Mutating a minibinder against a bacterial plasmid partition protein

The target is a bacterial plasmid partition protein, or possibly one domain of it: MGVKFKYMNIKIKDRINTTKNQSENEISFNEDKIERFLFLKERLAINFQKEIHNKIETMKILKEIKDKEYYKLDGYQNFEMFTRNYKIAKSQAYEYLRIANAIEEGLVKEKDIIENGIQNSLFLLKDKEGMKIKKSNRNFIRPLRFQFKTENAYIYYKSKAKFTSFLLEKLLKDKEELLNEIMKEYKKYRKYK

The starting minibinder is: GPEGLTMEEQVETAREMLKELERLIEEGDSKGAFKASHKLFKFFRLSIQQADLAGDEARKELFELLDIAAQANQLADALWAKVEAAQ

Structure prediction before any mutation:
Amino acid sequence: MGVKFKYMNIKIKDRINTTKNQSENEISFNEDKIERFLFLKERLAINFQKEIHNKIETMKILKEIKDKEYYKLDGYQNFEMFTRNYKIAKSQAYEYLRIANAIEEGLVKEKDIIENGIQNSLFLLKDKEGMKIKKSNRNFIRPLRFQFKTENAYIYYKSKAKFTSFLLEKLLKDKEELLNEIMKEYKKYRKYK
Amino acid sequence: GPEGLTMEEQVETAREMLKELERLIEEGDSKGAFKASHKLFKFFRLSIQQADLAGDEARKELFELLDIAAQANQLADALWAKVEAAQ
Repeated sequence: MGVKFKYMNIKIKDRINTTKNQSENEISFNEDKIERFLFLKERLAINFQKEIHNKIETMKILKEIKDKEYYKLDGYQNFEMFTRNYKIAKSQAYEYLRIANAIEEGLVKEKDIIENGIQNSLFLLKDKEGMKIKKSNRNFIRPLRFQFKTENAYIYYKSKAKFTSFLLEKLLKDKEELLNEIMKEYKKYRKYK
Repeated sequence: GPEGLTMEEQVETAREMLKELERLIEEGDSKGAFKASHKLFKFFRLSIQQADLAGDEARKELFELLDIAAQANQLADALWAKVEAAQ
């Protein structure tokens, strides 16, 4: 009875020691996995920084090629045909031009693009462009509101809204003498009424 | 970290850290090597960020840092492959 219990206790002890050693090996390997993961995270961040840097350079290159029309030197009729040869999607090429223009205009800094990423910078630029300059088909300048004094003037200018906008810009830009003469007439008119 | 170093000094420091990683691998100190590789790549992340902010003036140093990082990647990947295969 005592000899059997002594041998059974020895076997139980050996099983416990084997299980403990296996658990210690698993813990050590898990520590190594954590360090590998931390290394990969740093490597991933470096790769994103490198990718963004190269994209910013591409954006600046495409802006110069477009602005200077250098694509014509290779026989391309327009910029879109040139970028298509480099397998750059049309929408992506125009997004790059928007960012390059915004950098030149001081609306966004390269530092901010590197830190926040391209997509976040595009979202911020949409908001800023909405406040300053509208893309193609919309004017982001606030509408000027005033009331005409006669129905005939209202009908005339309302029916010719695009011309009215052109007329006012033309007077300010190219016909300043005429604009100033009308201003003098307005000042006299206000005085007598 | 790399703060307070010139970009040229950061490249020199990265080369020294790469040599230390190589030494730890040669000595069979896998845990030391894993920690050194993580520390080296944290140094790269910070140094590359400073080089990007410096712009064209740091372009040569940026490419040198990226080259050292590629060498360190190969060493760290080879070490991990050996440790993982032994499991």

Every structure and outcome here reflects a computer model's view of the interface, not a lab measurement.

Trial 1 adds L66F to the binder, which should make binding tighter. The starting design has no reliable placement on the target, but with phenylalanine at this spot in its third helix, the binder settles with F66 against the target's I46 and K50. The ring probably gives more surface to the isoleucine and the lysine's carbon chain. This variant becomes the template, the best design so far and the base for further mutations.

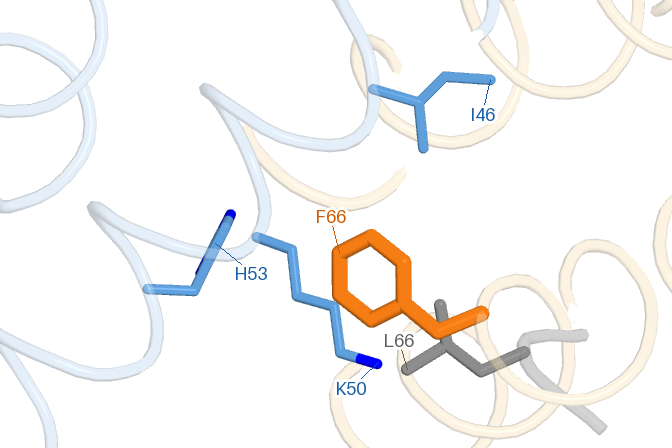
L66F, with the old side chain in gray, the new one in orange and target residues I46, K50 and H53 in blue. Here and below, any dashes link polar atoms that lie close in one sampled model; the text goes by what most predictions agree on, which may be fewer bonds.

In trial 2, predicted binding under F34L is badly impaired. F34, in the binder's second helix, lies against the target's D32 and E35, and with leucine the model can no longer place the binder with confidence. Even acidic side chains have carbon stems, which a flat ring may cover better than leucine does.

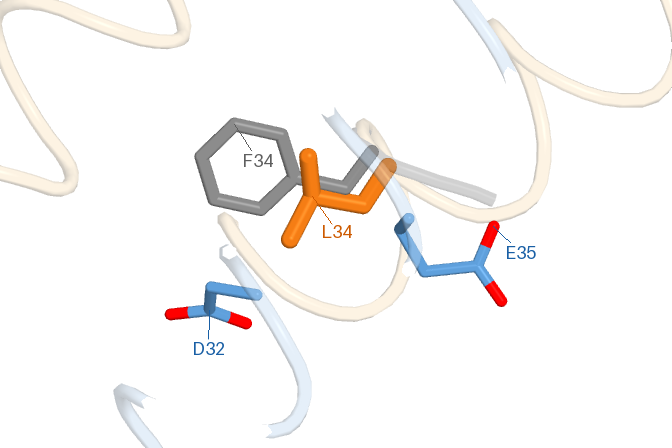
F34L laid onto the template's pose, with target residues D32 and E35.

Against the template, trial 3's K31Y is predicted to leave a far poorer binder. K31, in the second helix, forms salt bridges with the target's E31 and D32 and hydrogen bonds to its S28, backbone included. With tyrosine, no convincing complex emerges, most likely because this acidic patch has lost its positive partner.

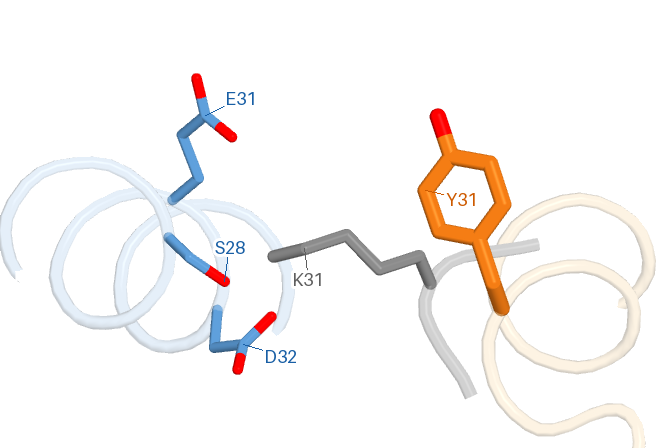
K31Y with target residues S28, E31 and D32.

If you make F34Y, as trial 4 does, predicted binding drops sharply. The binder's packing on the target's D32 and E35 gives way to an uncertain placement. Tyrosine adds only a hydroxyl, which may be awkward to fit or costly to bury here.

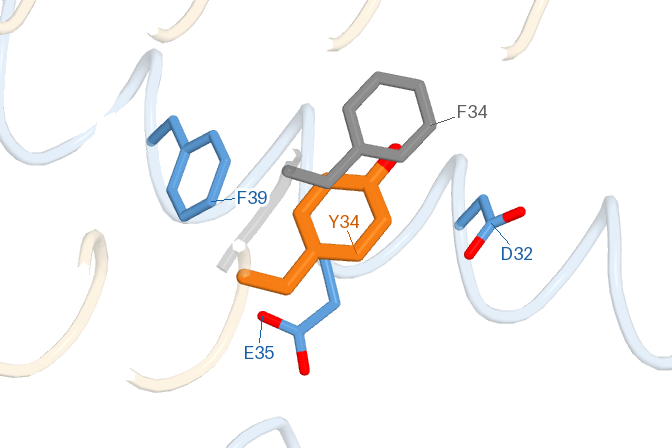
F34Y with target residues D32, E35 and F39.

Trial 5 introduces R45Y, which should weaken binding. From the second helix, R45 lies along the target's E42 and I46 and makes a salt bridge with E42. Tyrosine gives up that bridge and only grazes the target's I46 and Q49. New contacts appear, including a hydrogen bond from binder H38 to target E42, but binder K31 lets go of target S28. Arginine's mix of reach and charge seems the better match.

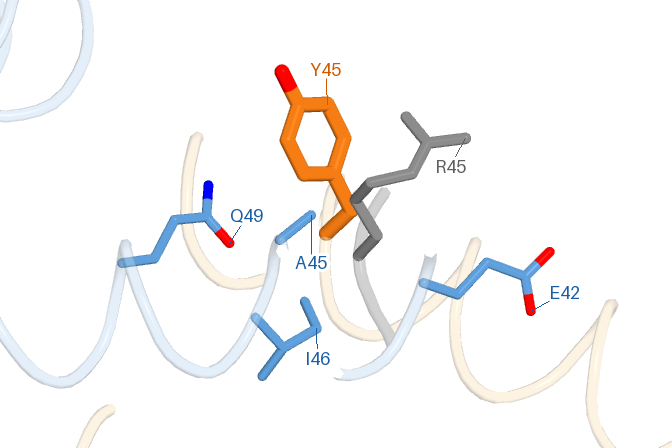
R45Y with target residues E42, A45, I46 and Q49.

Under D52M, in trial 6, modelled binding improves. The aspartate, late in the second helix, hydrogen bonds to the target's H53 and touches its I114. Methionine trades that bond for packing across the target's Q49, I52, H53 and I114, a partly greasy surface that plausibly suits a flexible, nonpolar chain. Binder R45 also gains a backbone hydrogen bond to target Q49, though binder F66 leaves target I46. The template is now L66F/D52M.

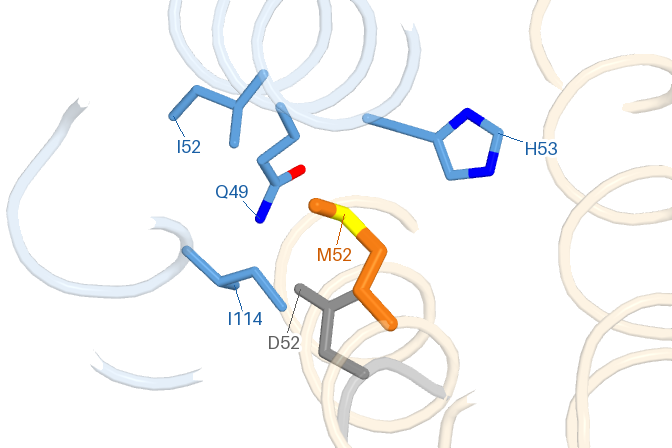
D52M with target residues Q49, I52, H53 and I114.

Trial 7's L53D is predicted to leave the binder about as good as the template. L53 rests on the target's K111, I114 and E115, while aspartate reaches only K111. The lost packing apparently counts for little, and the template keeps its leucine.

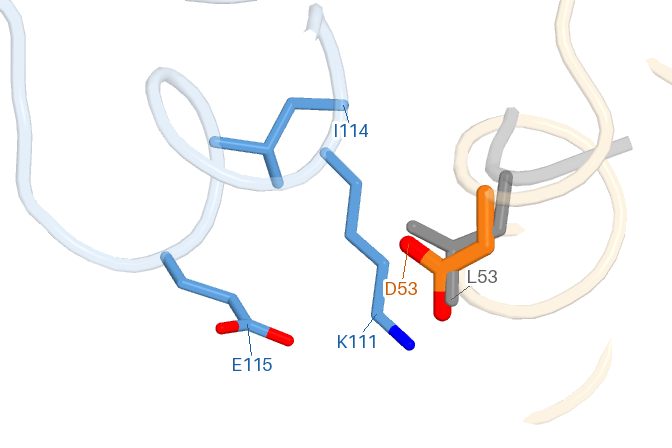
L53D with target residues K111, I114 and E115.

Make W80R, as in trial 8, and predicted binding goes down. W80, in the third helix, spreads over the target's F29, D32, K33 and R36. Arginine keeps only R36, putting positive charge beside positive charge. The binder shifts, and its K31 loses the target's S28. Lost packing and repulsion may both contribute.

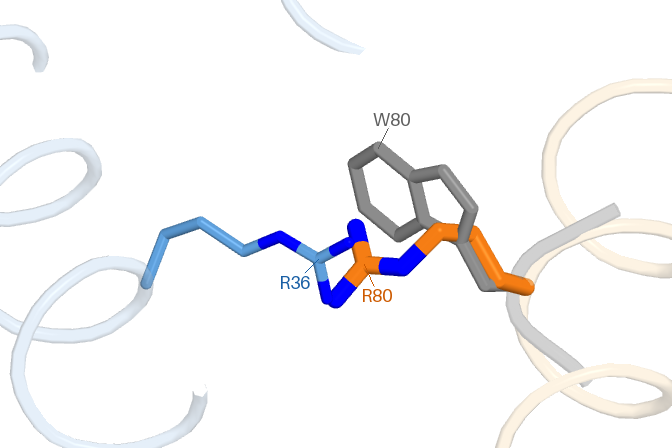
W80R with target residue R36, the old binder laid onto the new pose.

Adding R59G in trial 9 should make little difference to binding. R59, early in the third helix, has a salt bridge with the target's E57, whereas glycine makes no lasting contact. That bridge looks dispensable, but removing it brings no gain, so R59 stays.

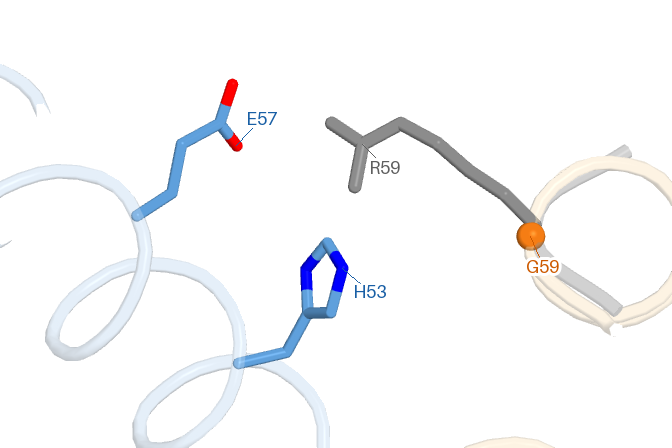
R59G with target residues H53 and E57.

Trial 10 repeats F34Y, now on the L66F/D52M template, and predicted binding is impaired. This time the complex holds and Y34 still lies on the target's D32 and E35. Nearby, however, binder K31 loses its hydrogen bond to the backbone of target S28 and its packing on target D32. The penalty is smaller than before, yet the hydroxyl again seems to disturb this patch.

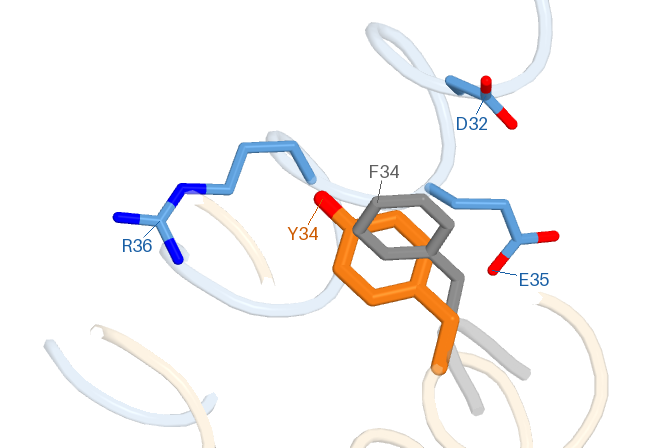
F34Y with target residues D32, E35 and R36.

In trial 11, F41A is predicted to give a better binder than the template. F41, midway along the second helix, presses on the target's F39, R43 and I46, while alanine touches the target's F39 and E42. Binder M52 also loses target I52, and binder N73 loses its hydrogen bond to target R43. The contacts alone don't explain the gain, though the ring may have been crowding the interface. The template becomes L66F/D52M/F41A.

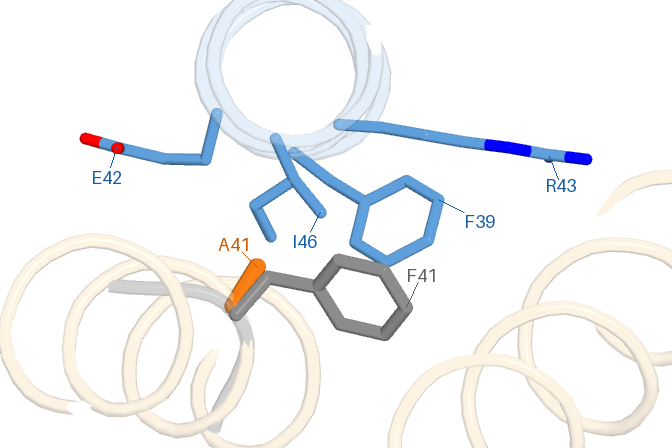
F41A with target residues F39, E42, R43 and I46.

If you make trial 12's M52W, expected binding falls. Tryptophan keeps the target's Q49 and H53 and picks up its K50, but gives up its I114. Binder I48 also comes away from the target's I46 and Q49, and binder R45 loses its backbone hydrogen bond to that glutamine. The rigid ring probably props apart surfaces that methionine can nestle between.

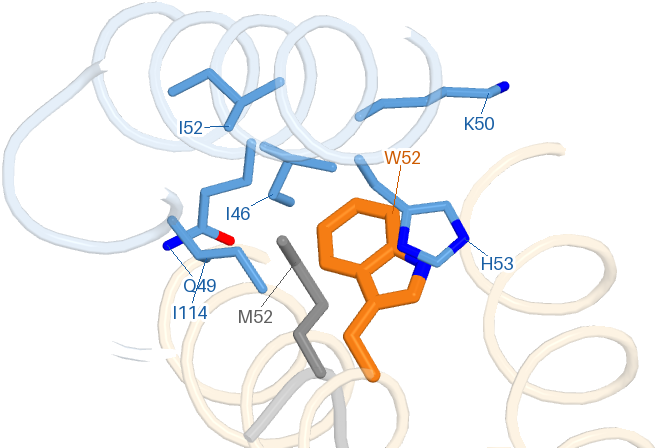
M52W with target residues I46, Q49, K50, I52, H53 and I114.

Trial 13 brings in F44L, which should tighten binding. At this second-helix position, both side chains only brush the target's I46, so direct contact doesn't account for the result. Binder M52 does regain the target's I52, hinting that the smaller residue lets the helix settle differently. F44L joins the template.

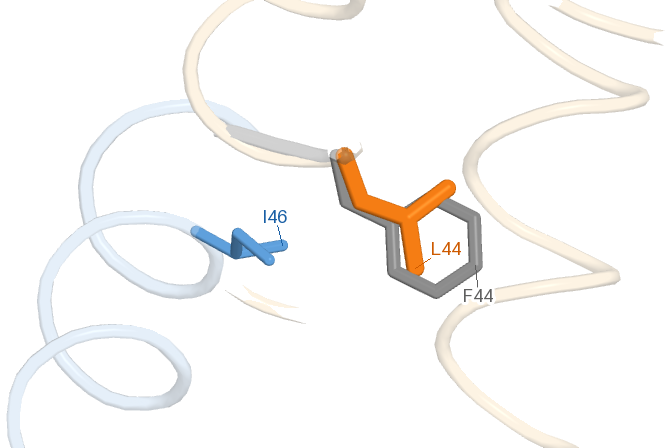
F44L with target residue I46.

Computed binding under A72K, in trial 14, is severely impaired. A72, in the third helix, sits just within reach of the target's F39, and lysine finds no stable partner. The binder moves, gaining contacts with the target's H53 and I46 while its K31 loses the salt bridge to target D32 and the hydrogen bond to the backbone of target S28. There may be no room for a long, charged side chain in the original arrangement.

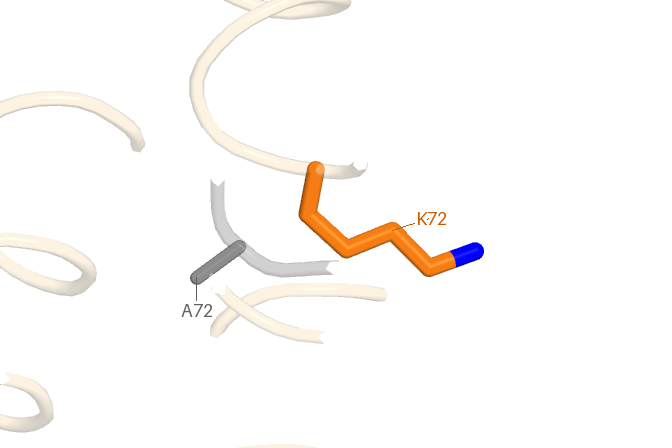
A72K, with the old binder laid onto the new pose and no target residue near enough to draw.

Trial 15's R59Q is predicted to leave the binder essentially unchanged. Glutamine drops the salt bridge to the target's E57 and puts nothing steady in its place. As with glycine, this suggests that the charge pair adds little, and the template stays as it is.

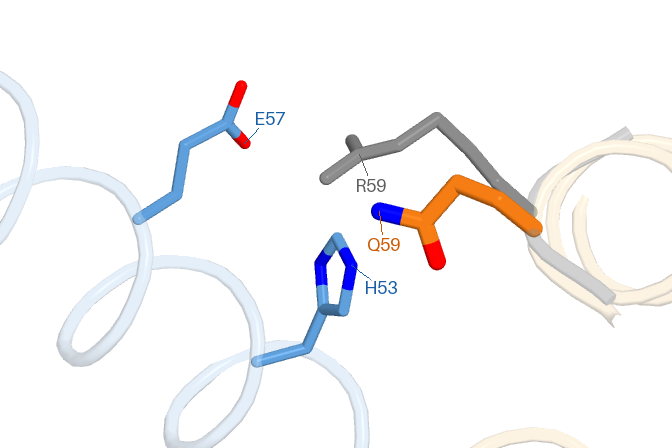
R59Q with target residues H53 and E57.

Make D77W, as in trial 16, and predicted binding falls steeply. D77, in the third helix, forms salt bridges with the target's R36 and R43. Tryptophan instead leans on the target's F39 and L40, and the binder shifts. Its H38 gains contacts with the target's E35 and E42, but its K31 loses the target's S28. The new packing apparently cannot replace a negative charge held between arginines.

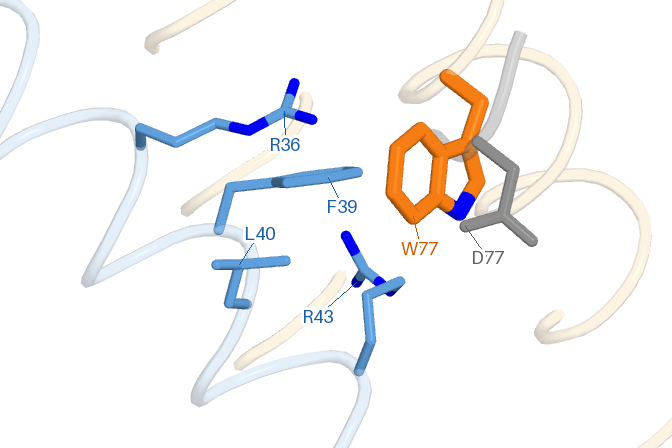
D77W with target residues R36, F39, L40 and R43.

The best design of the series carries L66F/D52M/F41A/F44L. It has a confidently modelled interface and is predicted to bind far better than the start. Its sequence is: GPEGLTMEEQVETAREMLKELERLIEEGDSKGAFKASHKLAKFLRLSIQQAMLAGDEARKELFELFDIAAQANQLADALWAKVEAAQ

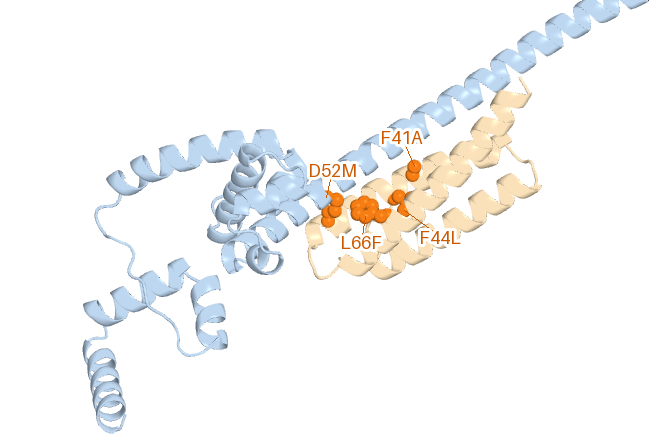
The final complex, with the target in pale blue, the binder in pale orange and the side chains that differ from the start as orange spheres.

For this target, the predictions favor well-placed complementary charges: binder K31 at the target's E31 and D32, binder R45 at its E42, and binder D77 at its R36 and R43. They also favor aromatic rings at particular spots, with binder F34 over the target's D32 and E35, binder F66 against its K50 and H53, and binder W80 across the patch around its F29.

Elsewhere on the binder, fit seems to matter more than size. The model prefers flexible, nonpolar methionine at 52, small alanine at 41 and leucine over phenylalanine at 44, while 53 and 59 tolerate the changes tried. It argues against swapping the key charges for aromatics, putting leucine or tyrosine at 34, placing tryptophan at 52, or adding a long, positive side chain at 72 or 80. Several poorer variants also loosen binder K31's hold on target S28, even from far along the interface, so that contact is worth checking after any mutation.